# Recognition of a DUF1641 protein by a nanobody

The target was a DUF1641 domain-containing protein from Methanomicrobia, possibly a single domain of it: MTDTEINNQKLSNEELKELATGLENFGDMLIMMGTLATLEKELIGLDKLMKKLFKPENRDLFQIMEGDQELWDKASALLAKWKVLEDKDPAKLSPDEQIEVGESFKGFSSVLSQVVEGMMQGVTKSE

The starting nanobody was: EVQLVESGGGLVQAGGSLRLSCAASGFTVSRYSTTWYRQAPGKEREWVAAIFNDGSILYADSVKGRFTISRDNSKNTVYLQMNSLKPEDTAVYYCNVFALLRGSRLADYWGQGTQVTVSS

The two are predicted to dock like this:
């Protein structure tokens, strides 16, 4: 203990590698914190849009999904996850849960974009 | 006619176990998300565990590691296995189905609840 403590005044090659890794991780942490602050503002806007999405005025979007079982299943899972997260801070999820839930939302975003693109091409299926 | 019937509640000593069942009729549980909620006297109803139609599962922090949610498609039933029960787990437990219905309606179906009482 004492000899080890005295010898720690000079940085070893292993300690220099640990320092380099730590600086990289600290840099990544600061970038992520800035990214999260930006996303927090966007999340408030998303909450408003999600509440609008489920109003009766937008029921045509869900009818499009009824013709595609995979899209319908993804929408149903997303809605249930949104309901559950409404009362819980996402930061309280475990890291693995955050990744898993986040991937679910990203998967649905891609499907929703396809639906929107189809509607913008002037083709509707609800008639 | 959607019906959800909870069962399996009762009185149990702290450290004990119970298995709650949510038997469904009028829909197929594997196609919808099912959430167990609980409500203790004087408290707001809170979610406890959810199994989503994509097979993913979430637990509230207060029950993680002690409770296990599962689905048996052959019996059209969702279960909540509750182990290492504590007095603070005392509540009425409800199963909830959150469903996307034809005509683009959201359905929020609830069972009648089953009482769980954990004595110290």

The site lay mostly on helices between target Phe62 and Ser104, where nonpolar and charged side chains intermingle. All complex structures, and the binding effects judged from them, were computed rather than measured. Residues are numbered sequentially along each chain, without antibody-specific numbering.

Each variant was built on, and compared with, the incumbent, the best design so far. The starting nanobody had no reliable placement on the target.

## CDR2 and its neighbouring loops

What replacing phenylalanine 52 and asparagine 53 with leucines produced was weaker predicted binding. CDR2 lost an aromatic ring and a hydrogen-bonding amide. Neither design docked convincingly, so contacts could not explain the decline.

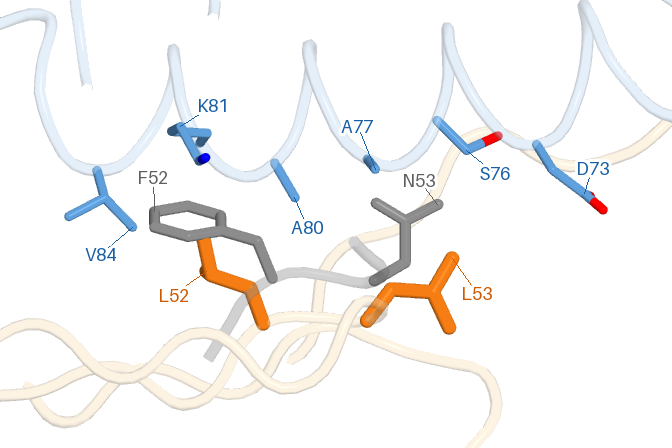
Phenylalanine 52 and asparagine 53 to leucine, with old side chains gray, new ones orange, and target residues including Asp73, Ala77 and Val84 blue. Here and below, any dashes link polar atoms that lie close in one sampled model; only those that persist from model to model count as bonds in the text.

Introducing tyrosine 32 to valine in CDR1 and serine 56 to tyrosine in CDR2 left predicted affinity about the same. One loop lost a ring and the other gained one, but the placement stayed uncertain and the incumbent remained.

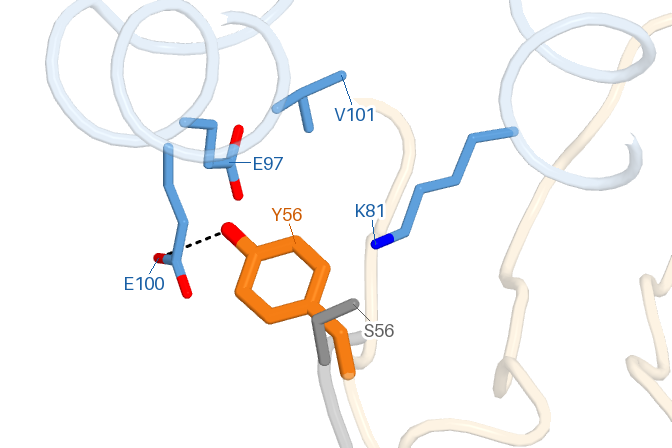
Serine 56 to tyrosine, with target Lys81, Glu97, Glu100 and Val101.

With asparagine 53 to arginine in CDR2 and serine 104 to isoleucine in CDR3, the models showed looser binding. Compact polar groups gave way to a long cation and a branched hydrocarbon, with no dependable contacts to show which mattered.

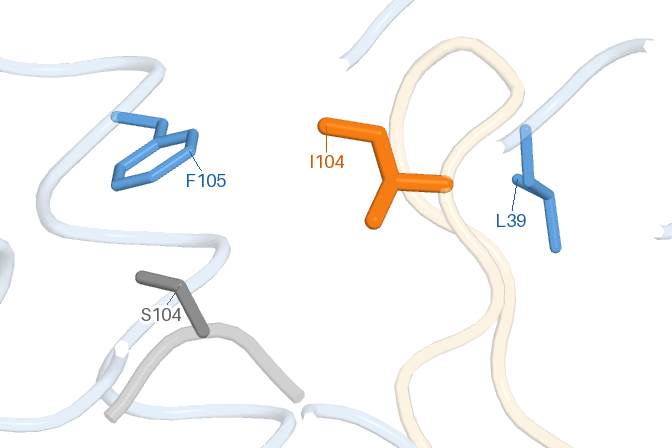
Serine 104 to isoleucine, with target Leu39 and Phe105, the old binder overlaid on the new pose.

Assessed alone, phenylalanine 98 to tyrosine in CDR3 was predicted to perform like the incumbent. The replacement kept the ring and added a hydroxyl, but the binding mode stayed unresolved and it was not retained.

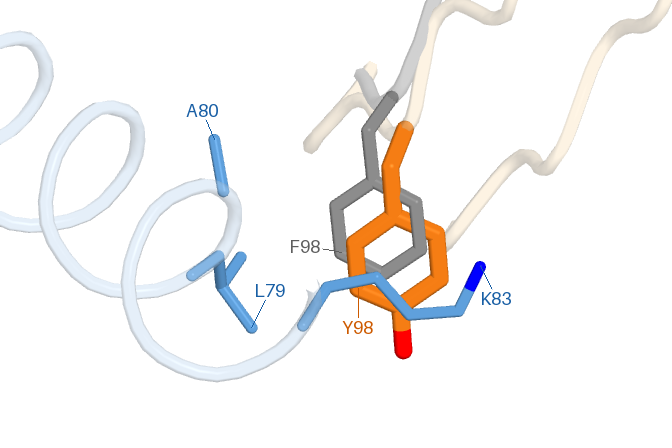
Phenylalanine 98 to tyrosine, with target Leu79, Ala80 and Lys83.

What aspartate 54 to tryptophan and leucine 58 to lysine produced was weaker modelled binding. Together they made CDR2 bulkier and more positive. Without a trustworthy pose, size and charge could not be told apart as causes.

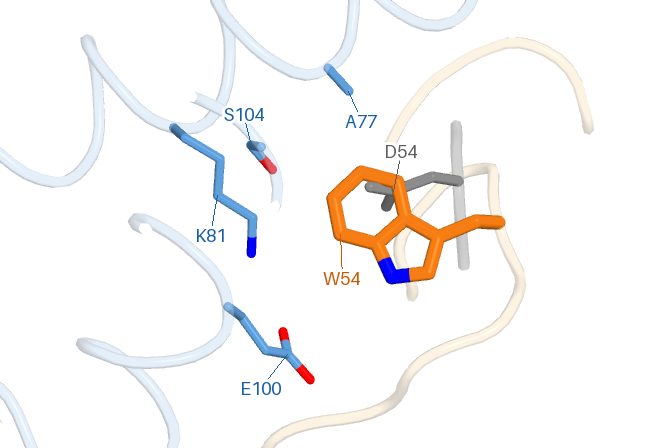
Aspartate 54 to tryptophan, with target Ala77, Lys81, Glu100 and Ser104.

Introducing threonine 35 to arginine in CDR1 and phenylalanine 98 to leucine in CDR3 lowered predicted affinity. Arginine is costly to bury and leucine lacks a flat ring face, though no reliable contacts supported either explanation.

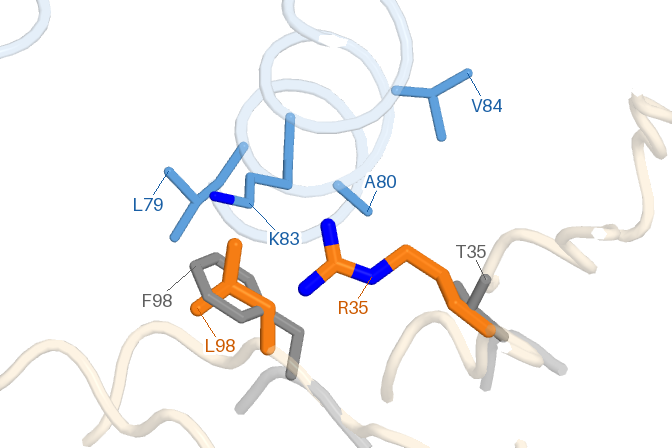
Threonine 35 to arginine and phenylalanine 98 to leucine, with target Leu79, Ala80, Lys83 and Val84.

With phenylalanine 52 to leucine and tyrosine 59 to serine, computed binding was looser. CDR2 lost two aromatic rings, and docking remained uncertain. Leucine 52 had now appeared in two poorer variants, though never alone.

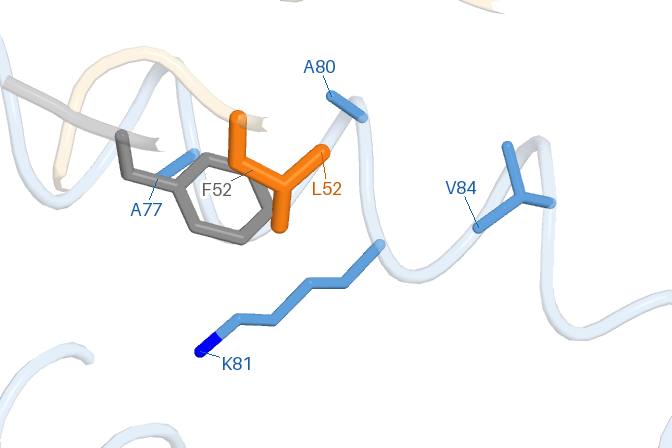
Phenylalanine 52 to leucine, with target Ala77, Ala80, Lys81 and Val84.

## Charged residues of CDR3

Assessed together, leucine 106 to valine and aspartate 108 to glycine underperformed the incumbent in prediction. CDR3 lost some nonpolar reach and a negative charge. The models were too unsettled to reveal a cause.

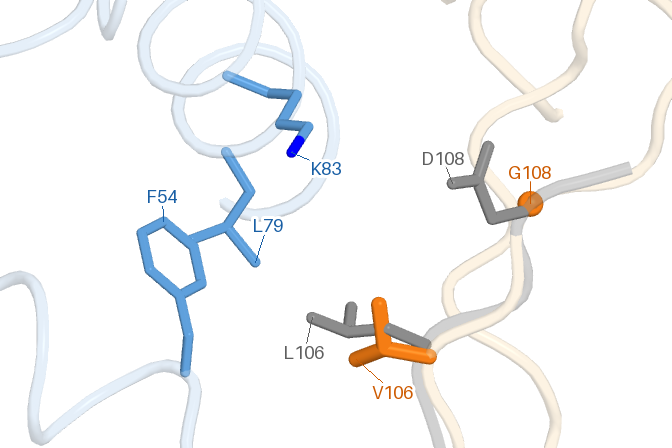
Leucine 106 to valine and aspartate 108 to glycine, with target Phe54, Leu79 and Lys83.

What aspartate 54 to tryptophan and arginine 105 to glutamate produced was weaker predicted binding. CDR2 lost an acid while a CDR3 charge was reversed. Again there was no credible pose to interpret.

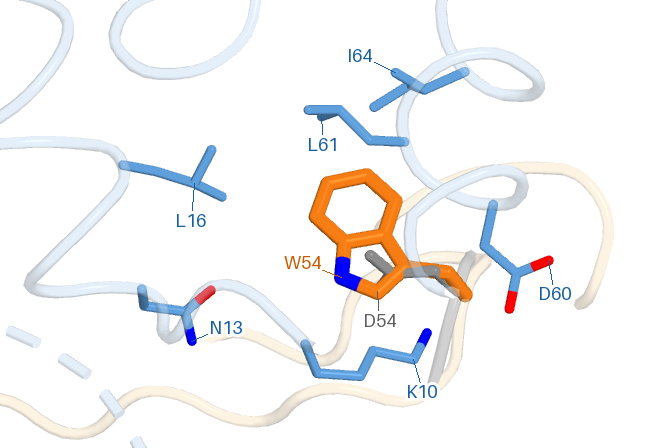
Aspartate 54 to tryptophan, with target residues including Asn13, Leu16 and Leu61, the old binder overlaid on the new pose.

Introducing serine 56 to glycine and arginine 105 to glycine raised predicted affinity, and this variant became the incumbent. The nanobody now adopted an interpretable pose, in which Gly56 grazed target Glu100 and Gly105 made no persistent contact. With so little direct contribution, the glycines may have helped by removing obstructions or allowing the loops to bend differently. Their separate effects were unknown.

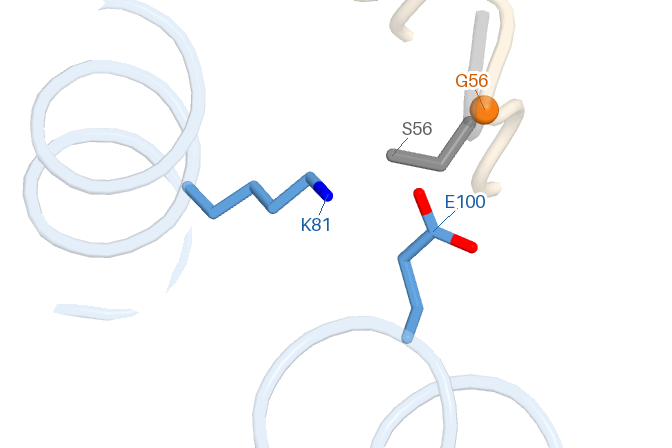
Serine 56 to glycine, with target Lys81 and Glu100.

## Along the helix from Trp72 to Val84

With phenylalanine 52 to tyrosine and leucine 101 to glutamine, predicted binding was far looser. Binder Phe52 had rested against target Ala80, Lys81 and Val84, while Leu101 had brushed target Trp72. Afterwards no reliable pose remained. Both replacements brought polar groups to largely nonpolar contacts, where shedding water may have gone uncompensated. Phe52's fuller packing made it the likelier culprit, but this was not isolated.

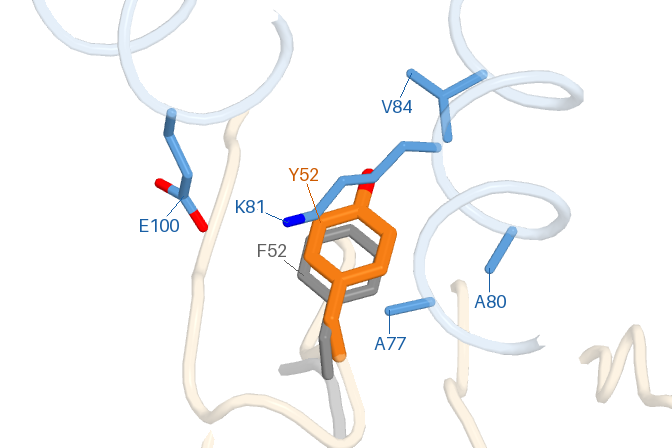
Phenylalanine 52 to tyrosine, with target Ala77, Ala80, Lys81, Val84 and Glu100.

Assessed alone, arginine 31 to asparagine in CDR1 was predicted to outperform the incumbent, and it was carried forward. Arg31 had formed a salt bridge with target Asp73, whereas Asn31 had no lasting contact. The contacts therefore did not explain the gain. Possibly the bridge had barely repaid the cost of desolvating and immobilizing a long, charged side chain.

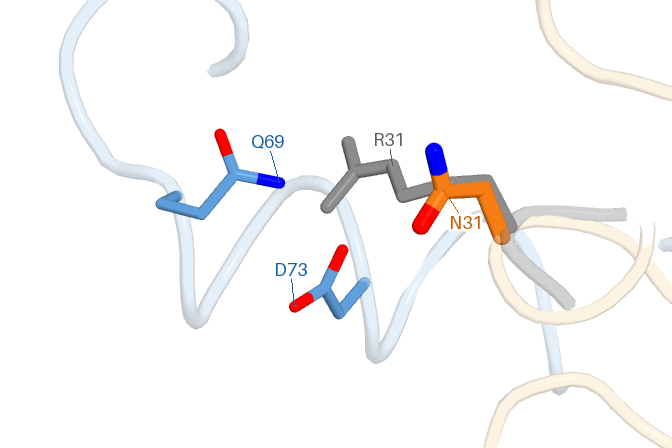
Arginine 31 to asparagine, with target Gln69 and Asp73.

What serine 104 to glycine and leucine 106 to threonine produced was tighter modelled binding, and both entered the incumbent. Ser104 had made no consistent contact, but Gly104 lightly met target Phe62 and Glu66. Leu106 had skimmed target Leu79, a contact that Thr106 gave up. Elsewhere, binder Asp61 came near the like-charged target Glu97. A more pliable CDR3 may have settled better against the target, although these faint contacts credited neither replacement individually.

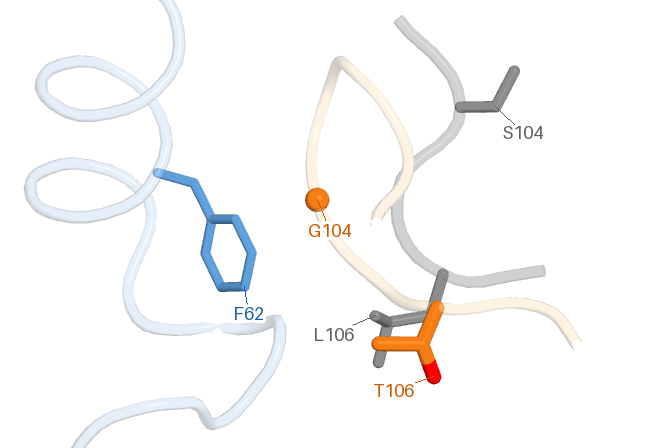
Serine 104 to glycine and leucine 106 to threonine, with target Phe62, the old binder overlaid on the new pose.

## The flanks near Phe62 and Glu100

Introducing aspartate 54 to leucine and leucine 100 to tryptophan sharply lowered predicted affinity. Binder Asp54 had lain against target Ala77 and formed a salt bridge with Lys81, despite the nearby negative charge of Glu100. Binder Leu100 had nestled among target Phe62, Trp72, Ala75 and Ser76. The variant had no dependable pose. Leucine could not preserve the salt bridge, and tryptophan may have overfilled the hollow; either could have accounted for the loss.

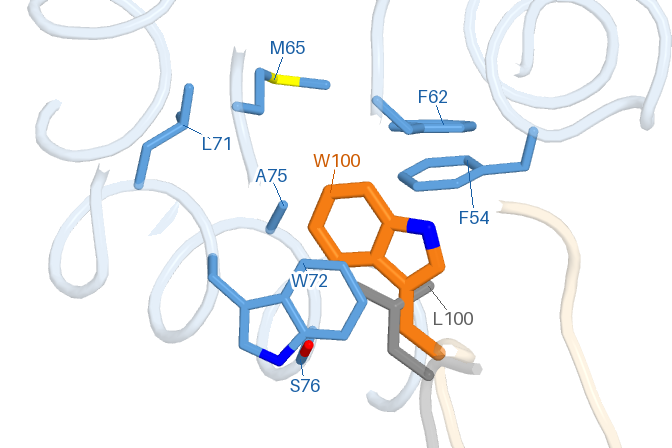
Leucine 100 to tryptophan, with target residues including Phe62, Trp72, Ala75 and Ser76.

With glycine 56 to tyrosine and arginine 102 to glutamine, computed binding was much looser. Tyr56 pressed against target Lys81 and Glu100, where glycine had only grazed the latter. Gln102 kept arginine's packing against target Glu66 and Trp72 but lost its hydrogen bond to the Glu66 backbone.

Other contacts shifted too. Binder Trp47 exchanged target Leu85 for Lys88, binder Lys64 gained a salt bridge with target Glu97, and binder Asp54 and Leu58 lost contact with target Glu100. The lost hydrogen bond or displacement by the new ring may have outweighed the gains. Tyrosine 56 had appeared in a neutral variant earlier, but in a nanobody with no settled pose to disturb.

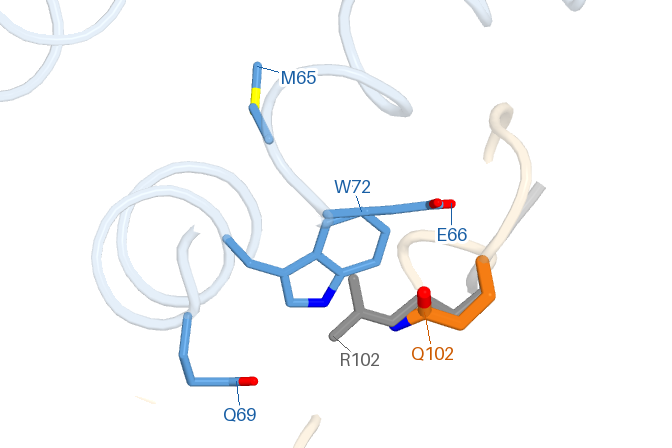
Arginine 102 to glutamine, with target Met65, Glu66, Gln69 and Trp72.

## The assembled interface

The best design combined Asn31, Gly56, Gly104, Gly105 and Thr106. It was predicted to bind far better than the starting nanobody, with moderate confidence in its interface.

Its sequence was: EVQLVESGGGLVQAGGSLRLSCAASGFTVSNYSTTWYRQAPGKEREWVAAIFNDGGILYADSVKGRFTISRDNSKNTVYLQMNSLKPEDTAVYYCNVFALLRGGGTADYWGQGTQVTVSS

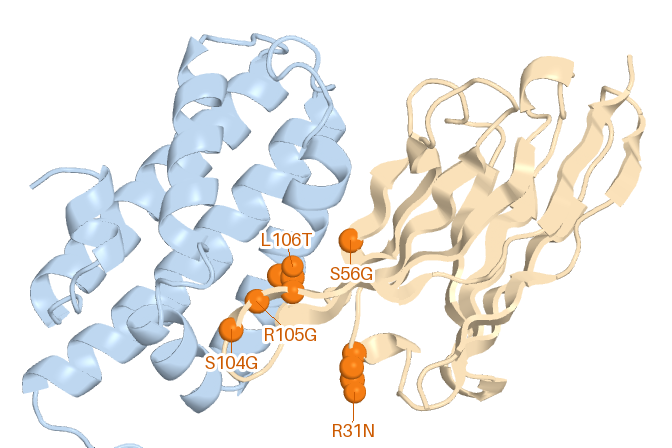
The final complex, with the target pale blue, the binder pale orange, and side chains differing from the start as orange spheres.

The predictions favored close nonpolar packing along the target helix. Binder Phe52 covered Ala80, Lys81 and Val84; Phe98 met Leu79, Ala80 and Lys83; and Leu100 occupied the hollow by Phe62 and Trp72. Binder Thr35 and framework Trp47 added packing on Val84.

Around this core, the models favored acids facing the target's lysines: binder Asp54 with Lys81, Asp108 with Lys83, and Asp61 with Lys88. Binder Tyr37 also hydrogen-bonded to Lys83. Hydrogen bonds reached the target backbone from Asn53 at Asp73 and Ala77, from Trp47 at Val84, and from Arg102 at Glu66, a residue also held by the backbone of binder Gly103.

Although most evidence came from paired replacements, the predictions favored keeping phenylalanine at binder position 52, leucine at 100, the Asn53 amide, the acids at 54 and 108, and Arg102. They disfavored variants that enlarged Leu100, added polarity at 52 and 101, or removed those polar anchors. At the margins they favored glycine at 56, 104 and 105, threonine at 106, and asparagine at 31, even at the price of a salt bridge.